# A minibinder for a PorT family protein

Target, a PorT family protein from Chitinophagaceae: MKGGINIASYAWKSDYKRHQKETYNSKFKPNVLFHVGAVANYALTEEFSLQGGLAISGKGYKETWIDDDDDGGSSSGEKNKTSHSMFYLEIPINAVYHYKNFYVGAGPYFGYGLMGTWKWSAPGDSDSGNLFEKDDYGYSRADFGAKIQAGYRLNEKISLGLDYGIGLTKLERDWDNSPKNSVLSLSVSYWF

Starting binder, 64 residues: MSEEYERLYRLLKRRLRKLGPDYEDLIEEVLEENAKQPYAGEPSNFYKIYGKVRRRYRKLVAQQ

Structure prediction before any mutation:
Amino acid sequence: MKGGINIASYAWKSDYKRHQKETYNSKFKPNVLFHVGAVANYALTEEFSLQGGLAISGKGYKETWIDDDDDGGSSSGEKNKTSHSMFYLEIPINAVYHYKNFYVGAGPYFGYGLMGTWKWSAPGDSDSGNLFEKDDYGYSRADFGAKIQAGYRLNEKISLGLDYGIGLTKLERDWDNSPKNSVLSLSVSYWF
Amino acid sequence: MSEEYERLYRLLKRRLRKLGPDYEDLIEEVLEENAKQPYAGEPSNFYKIYGKVRRRYRKLVAQQ
């Protein structure tokens, strides 16, 4: 059994990110979400094992920015907020090297988006929608990438872990500047 | 123009119909202004355009 906190962000193209910051005073922020699931370990040698998991994992991002609209001579900007919150069914498969109570590992992960919500707000106004619905935001449900993990076995039953997931698939498949998931996770694992 | 730009327009139109019948002119106005900037058809730019349209609509309604 494994669960913990996700510090979820998007990896943006640098030119795009710079433009958003300069034009709209955008500030990109992580969305703090969670993960929960099962993990199985299969020892290959005394030092190496293969770990497979099945989890529900939260991914997304947050952003704030200023609407500097010049439609009536007003110079006062309006602050806007956006968030993406998605939950994926995720299957990571890692090769893991053990040294004393420490371990490090890496491998691919495969994810399928189960639900996702975009939210937008401004003073006195708000809206929300479905990130994965084709007639709405239309993000791809597929999320393939790589994970790097490190951890420490506190005892025979409990481990603490730090994972970094590097999404390799575009959230918007047909767009060259599409962001990809980038998720840092802290976890506790319980071994029966 | 592009598939990305048409997708952005459809999403804007679908979401903004809820506000009332006069918002279509606002969409076209904001999109035309946005076309002069880098990344004009970028789907990720939806919120910047969406927020601007909603702000202008609120001001229009307030002026009655």
């Amino acid at each position: 059994m494994k669960g913990g906190i996700n510090i979820a962000s998007y990896a943006w193209k640098s030119d795009y990110k710079r433009h958003q910051k300069e034009t709209y005073n955008s500030k990109f922020k992580p969305n703090v979400l969670f993960h929960v699931g099962a993990v199985a370990n299969y020892a290959l040698t005394e030092e190496f094992s293969l770990q497979g998991g099945l989890a529900i994992s939260g991914k997304g991002y947050k952003e704030t920015w200023i609407d500097d609209d010049d439609d009536g001579g007003s110079s006062s900007g309006e602050k806007n907020k956006t968030s993406h919150s998605m939950f994926y069914l995720e299957i990571p498969i890692n090769a893991v090297y053990h040294y004393k109570n420490f371990y490090v590992g890496a491998g691919p992960y495969f994810g399928y988006g189960l639900m996702g919500t975009w939210k937008w707000s401004a003073p006195g106004d708000s809206d929300s929608g479905n990130l994965f619905e084709k007639d709405d935001y239309g993000y791809s449900r597929a999320d393939f990438g790589a994970k790097i993990q490190a951890g420490y076995r506190l005892n025979e039953k409990i481990s603490l872990g730090l994972d970094y997931g590097i999404g390799l698939t575009k959230l918007e498949r047909d767009w060259d500047n599409s962001p990809k998931n980038s998720v840092l996770s802290l976890s506790v694992s319980y071994w029966f | 123009m592009s598939e990305e730009y048409e997708r952005l327009y459809r999403l804007l139109k679908r979401r903004l119909r809820k506000l009332g019948p006069d918002y279509e002119d606002l969409i076209e106005e904001v999109l035309e202004e946005n076309a002069k900037q880098p990344y004009a058809g970028e789907p990720s730019n939806f919120y910047k355009i969406y927020g601007k349209v909603r702000r202008r609509y609120r001001k229009l309604v307030a002026q009655q």

The target site combines aromatic residues, including Trp65, Trp118, Trp120 and Trp175, with many acidic ones. The binder meets it with helix 1, helix 3 and the loop preceding helix 3. Every structure and verdict on binding here is computed, not measured. Each variant is compared with the baseline, the best design so far.

## The binder's helices and the target's tryptophans

Is the L11M, Y47S variant predicted to bind the target worse? No, better, and it becomes the baseline. Binder Tyr47 lay against six target residues, whereas Ser47 keeps only Trp65. Met11, much like the leucine, only grazes the target. The contacts don't explain the gain, though the tyrosine may have been crowded.

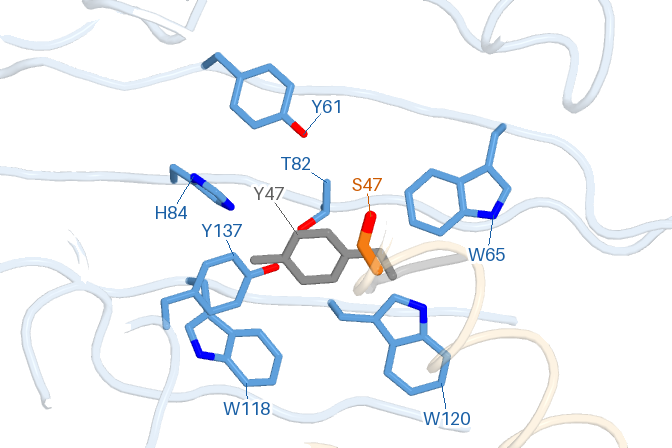
Y47S near target Trp65, His84, Trp118 and Trp120, with the old side chain gray, the new one orange and target residues blue. Throughout, dashed lines are the polar contacts of just the one model drawn; only those that persist from model to model count as bonds in the text.

Is predicted binding preserved with P38H, Y50D and R54K? No, it is greatly reduced, and the model cannot place the binder reliably. Binder Tyr50 hydrogen-bonded to target Asp127, while Arg54 formed salt bridges with Asp125 and Asp127. An aspartate at 50 plausibly repels that acidic patch, though the other changes may contribute.

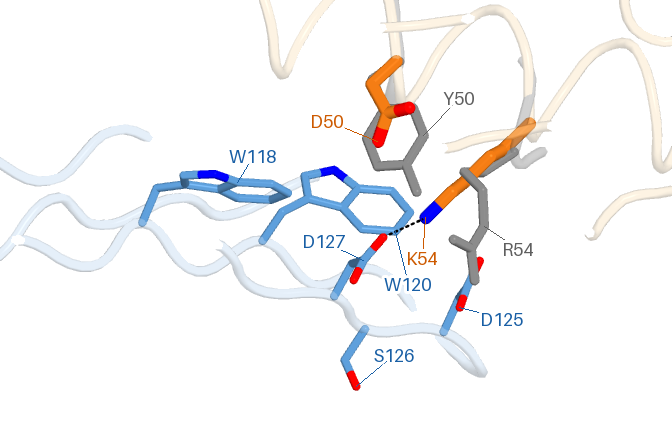
R54K and Y50D near target Trp120, Asp125 and Asp127.

If the baseline acquires R15H and I27V, which way does predicted binding move? Upward, and both are kept. In helix 1, His15 gives up the arginine's salt bridges to target Asp127 and Asp136, but still rests on Trp118 and hydrogen-bonds to Asp136. Binder position 27 has no lasting target contact either way. A full positive charge at 15 seems unnecessary.

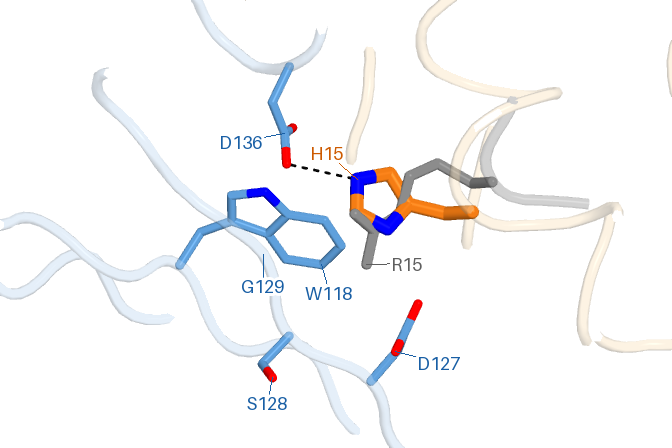
R15H near target Trp118, Asp127 and Asp136.

Is the S47G, R58Y variant expected to bind worse? Yes, far worse. In helix 3, Gly47 only brushes target Trp65, and Tyr58 touches Asp125 without the arginine's salt bridges to it and Glu78. Lost charge pairing and glycine's tendency to loosen helices could both matter.

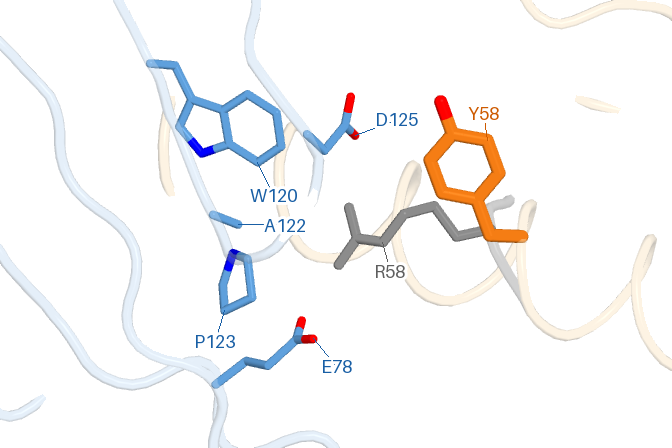
R58Y near target Glu78 and Asp125.

## The binder's loop and helix 3

Does modelled binding survive E42D and P43A? Yes, essentially unchanged, so the baseline stays. In the loop, Asp42 keeps the glutamate's hydrogen bond to target Asn177 and adds one to its backbone. Ala43 sits against Trp175 as the proline did, so these smaller residues appear to do the same jobs.

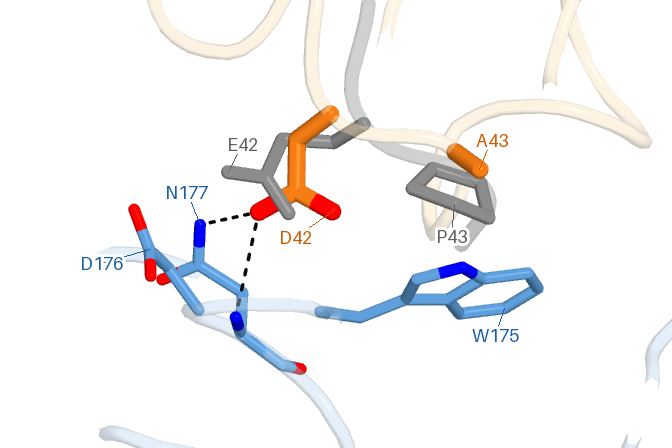
E42D and P43A near target Trp175 and Asn177.

Where would G51P and R54Q take predicted binding? Sharply downward. Binder Gln54 stays against target Trp120 but loses the salt bridges to Asp125 and Asp127. Pro51 touches Trp65 and Trp120 more than the glycine did, yet a mid-helix proline may distort helix 3. Consistent with that, binder Lys52 and Arg55 lose bonds to target Asp67.

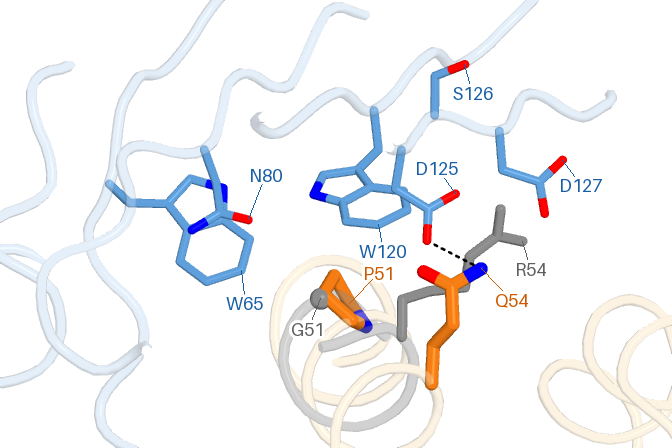
R54Q and G51P near target Trp65, Trp120, Asp125 and Asp127.

Is the P43I, R56M variant computed to bind worse? No, about equally, and it is not carried forward. Binder Ile43 reaches beyond target Trp175 to Tyr137 and Glu172. Met56 loses the arginine's salt bridge to target Asp69, which binder Arg55 takes up. That bridge from 56 may be dispensable, or gains and losses may cancel.

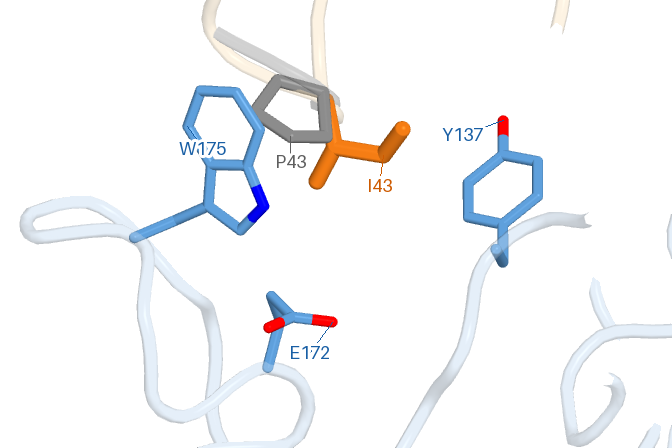
P43I near target Tyr137, Glu172 and Trp175.

Is predicted binding maintained with P38L and F46Y? No, it is reduced. Binder Leu38 loses the proline's contact with target His19, and neighboring Tyr39 lets go of Tyr16 and His19. At the start of helix 3, Tyr46 keeps target Tyr137 but loses Trp118. A reshaped loop or a poorly accommodated hydroxyl could be responsible.

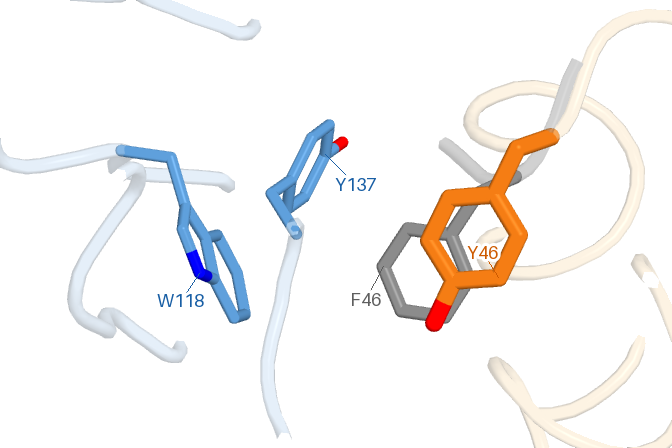
F46Y near target Trp118 and Tyr137.

## Nonpolar contacts and charge pairs

Suppose the baseline gains M11V and N34L: which way does computed binding go? Downward. Binder Met11 lay against target Asp136 and Tyr137, but the shorter valine reaches only Asp136. Binder position 34 just skims target Tyr24 with either residue. Lost reach at 11 is a plausible cause, though it is not isolated.

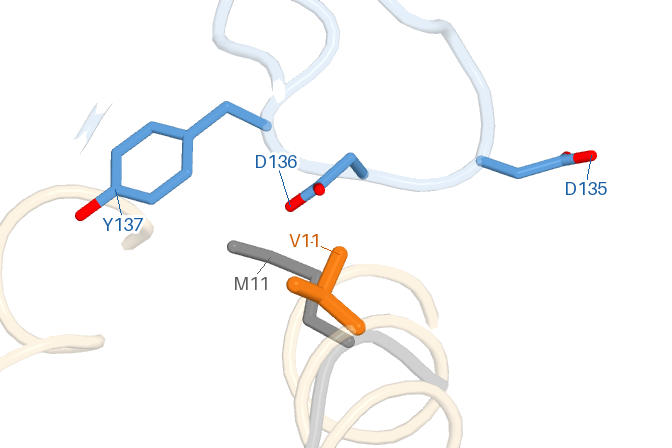
M11V near target Asp136 and Tyr137.

Is the Q37F, R54Y variant predicted to bind worse? Yes, much worse. Binder Phe37 cannot make the glutamine's hydrogen bond to target Tyr24. Tyr54 keeps Trp120 and hydrogen-bonds to Asp125, but both salt bridges disappear. A neutral ring seems a poor substitute for arginine between two aspartates.

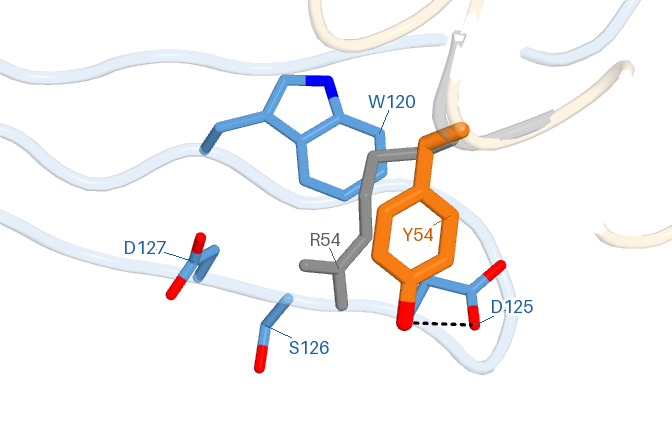
R54Y near target Trp120, Asp125 and Asp127.

Is binding expected to hold with R7K, R55Q and R56P? No, it falls steeply. Binder Lys7 keeps target Trp175 and adds a salt bridge to Glu172. However, Gln55 loses the arginine's hydrogen bond to the Asp67 backbone, and Pro56 loses the bridge to Asp69. Since the variant with Met56 tolerated losing that bridge, proline's backbone strain or the lost Arg55 is a likelier cause.

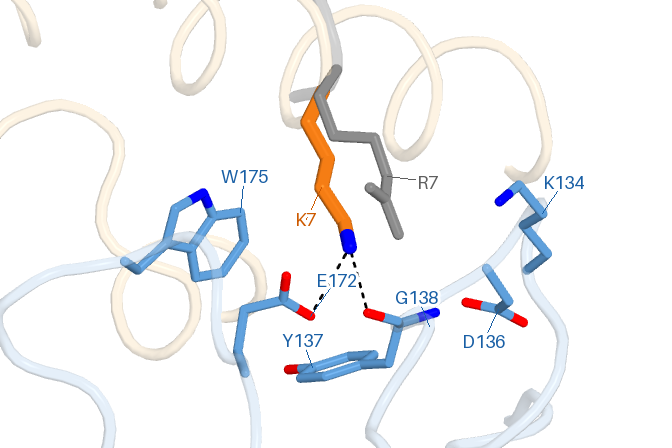
R7K near target Tyr137, Glu172 and Trp175.

## Across the three helices and the loop

With H15N, Q37M and G41L added, where does predicted binding head? Upward, and this variant becomes the baseline. Binder Asn15 keeps target Trp118 and the hydrogen bond to Asp136. Met37 trades the hydrogen bond to Tyr24 for packing against Thr23, while neighboring Pro38 gains a backbone hydrogen bond to His19. Leu41 makes no persistent target contact. The loop may sit better, but no single change can be credited.

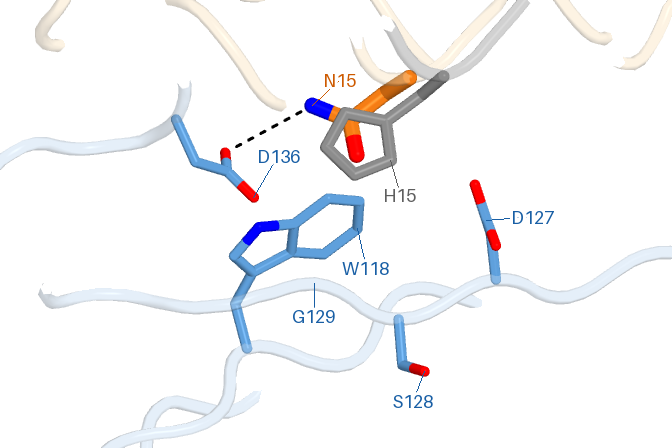
H15N near target Trp118 and Asp136.

Is the E3K, R17K, L31V variant modelled to bind worse? No, about equally, so the baseline stands. These binder positions in helices 1 and 2 have no stable target contact before or after, which probably explains the flat result.

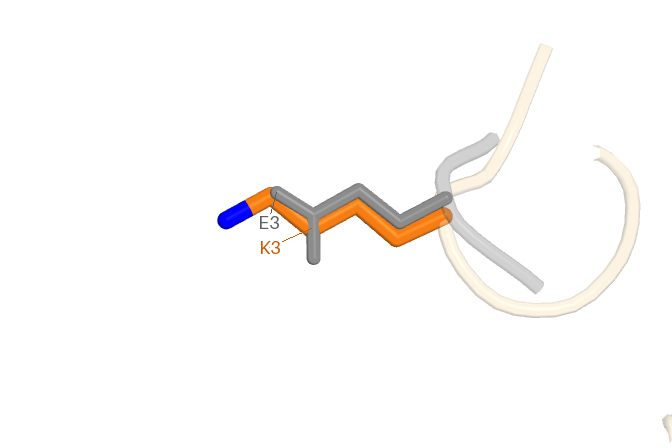
E3K, with no target residue close enough to draw.

Is predicted binding preserved with N15V, R54A and R55K? No, it is far weaker. Binder Val15 loses target Trp118 and Asp136. Ala54 keeps only Trp120, and Lys55 touches Asp67 and Glu78 without the arginine's salt bridges. Three polar anchors weaken together, so their shares cannot be separated.

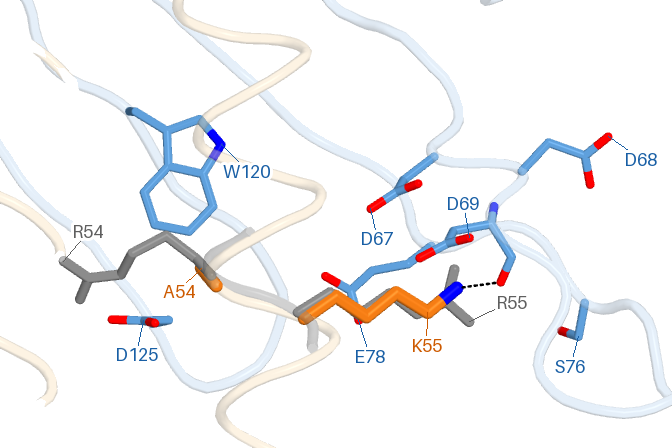
R55K and R54A near target Asp67, Glu78, Trp120 and Asp125.

If the baseline takes only R17K and L31V, which way does expected binding move? Probably nowhere, and neither is kept. Both binder positions again lack lasting target contacts. The similar result with E3K included suggests that change matters little too.

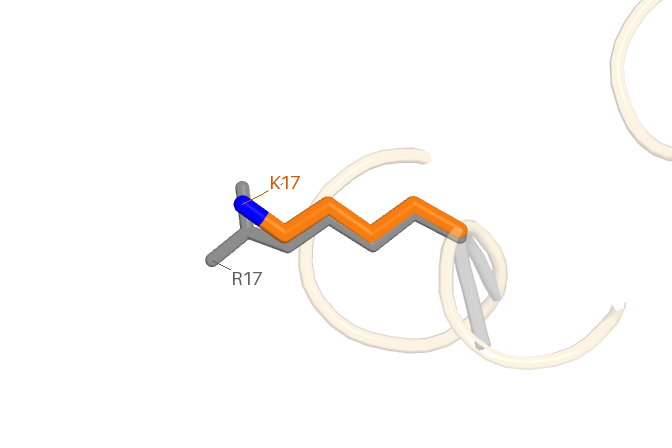
R17K, with no target residue near enough to show.

## What the target wants

The best design carries L11M, R15N, I27V, Q37M, G41L and Y47S, and is predicted to bind far better than the start: MSEEYERLYRMLKRNLRKLGPDYEDLVEEVLEENAKMPYALEPSNFSKIYGKVRRRYRKLVAQQ

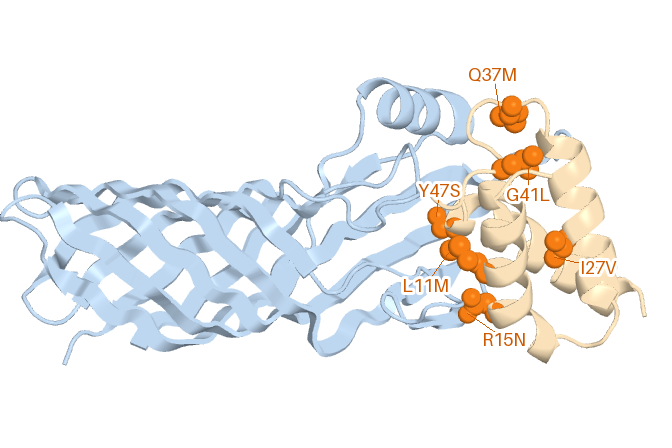
The final complex, with the target pale blue, the binder pale orange and side chains that differ from the start as orange spheres.

The predictions favor arginines along binder helix 3: Arg54 for target Asp125 and Asp127, Arg55 for Asp67 and Glu78, and Arg58 for Glu78 and Asp125. Every variant replacing one fares far worse, even with lysine, though always alongside other changes.

They also favor binder Phe46 and Tyr50 against target Trp118, with a small serine at 47 beside Trp65. Helix 1 suits a long nonpolar residue at 11 and a compact hydrogen-bonding one at 15, facing target Asp136. In the binder's loop, Met37, Pro38 and Tyr39 cover the target helix around His19, while 42 and 43 tolerate substitution.

The models argue against prolines within helix 3, glycine at 47, an acid at 50 and valine at 11 or 15, although none is tested alone.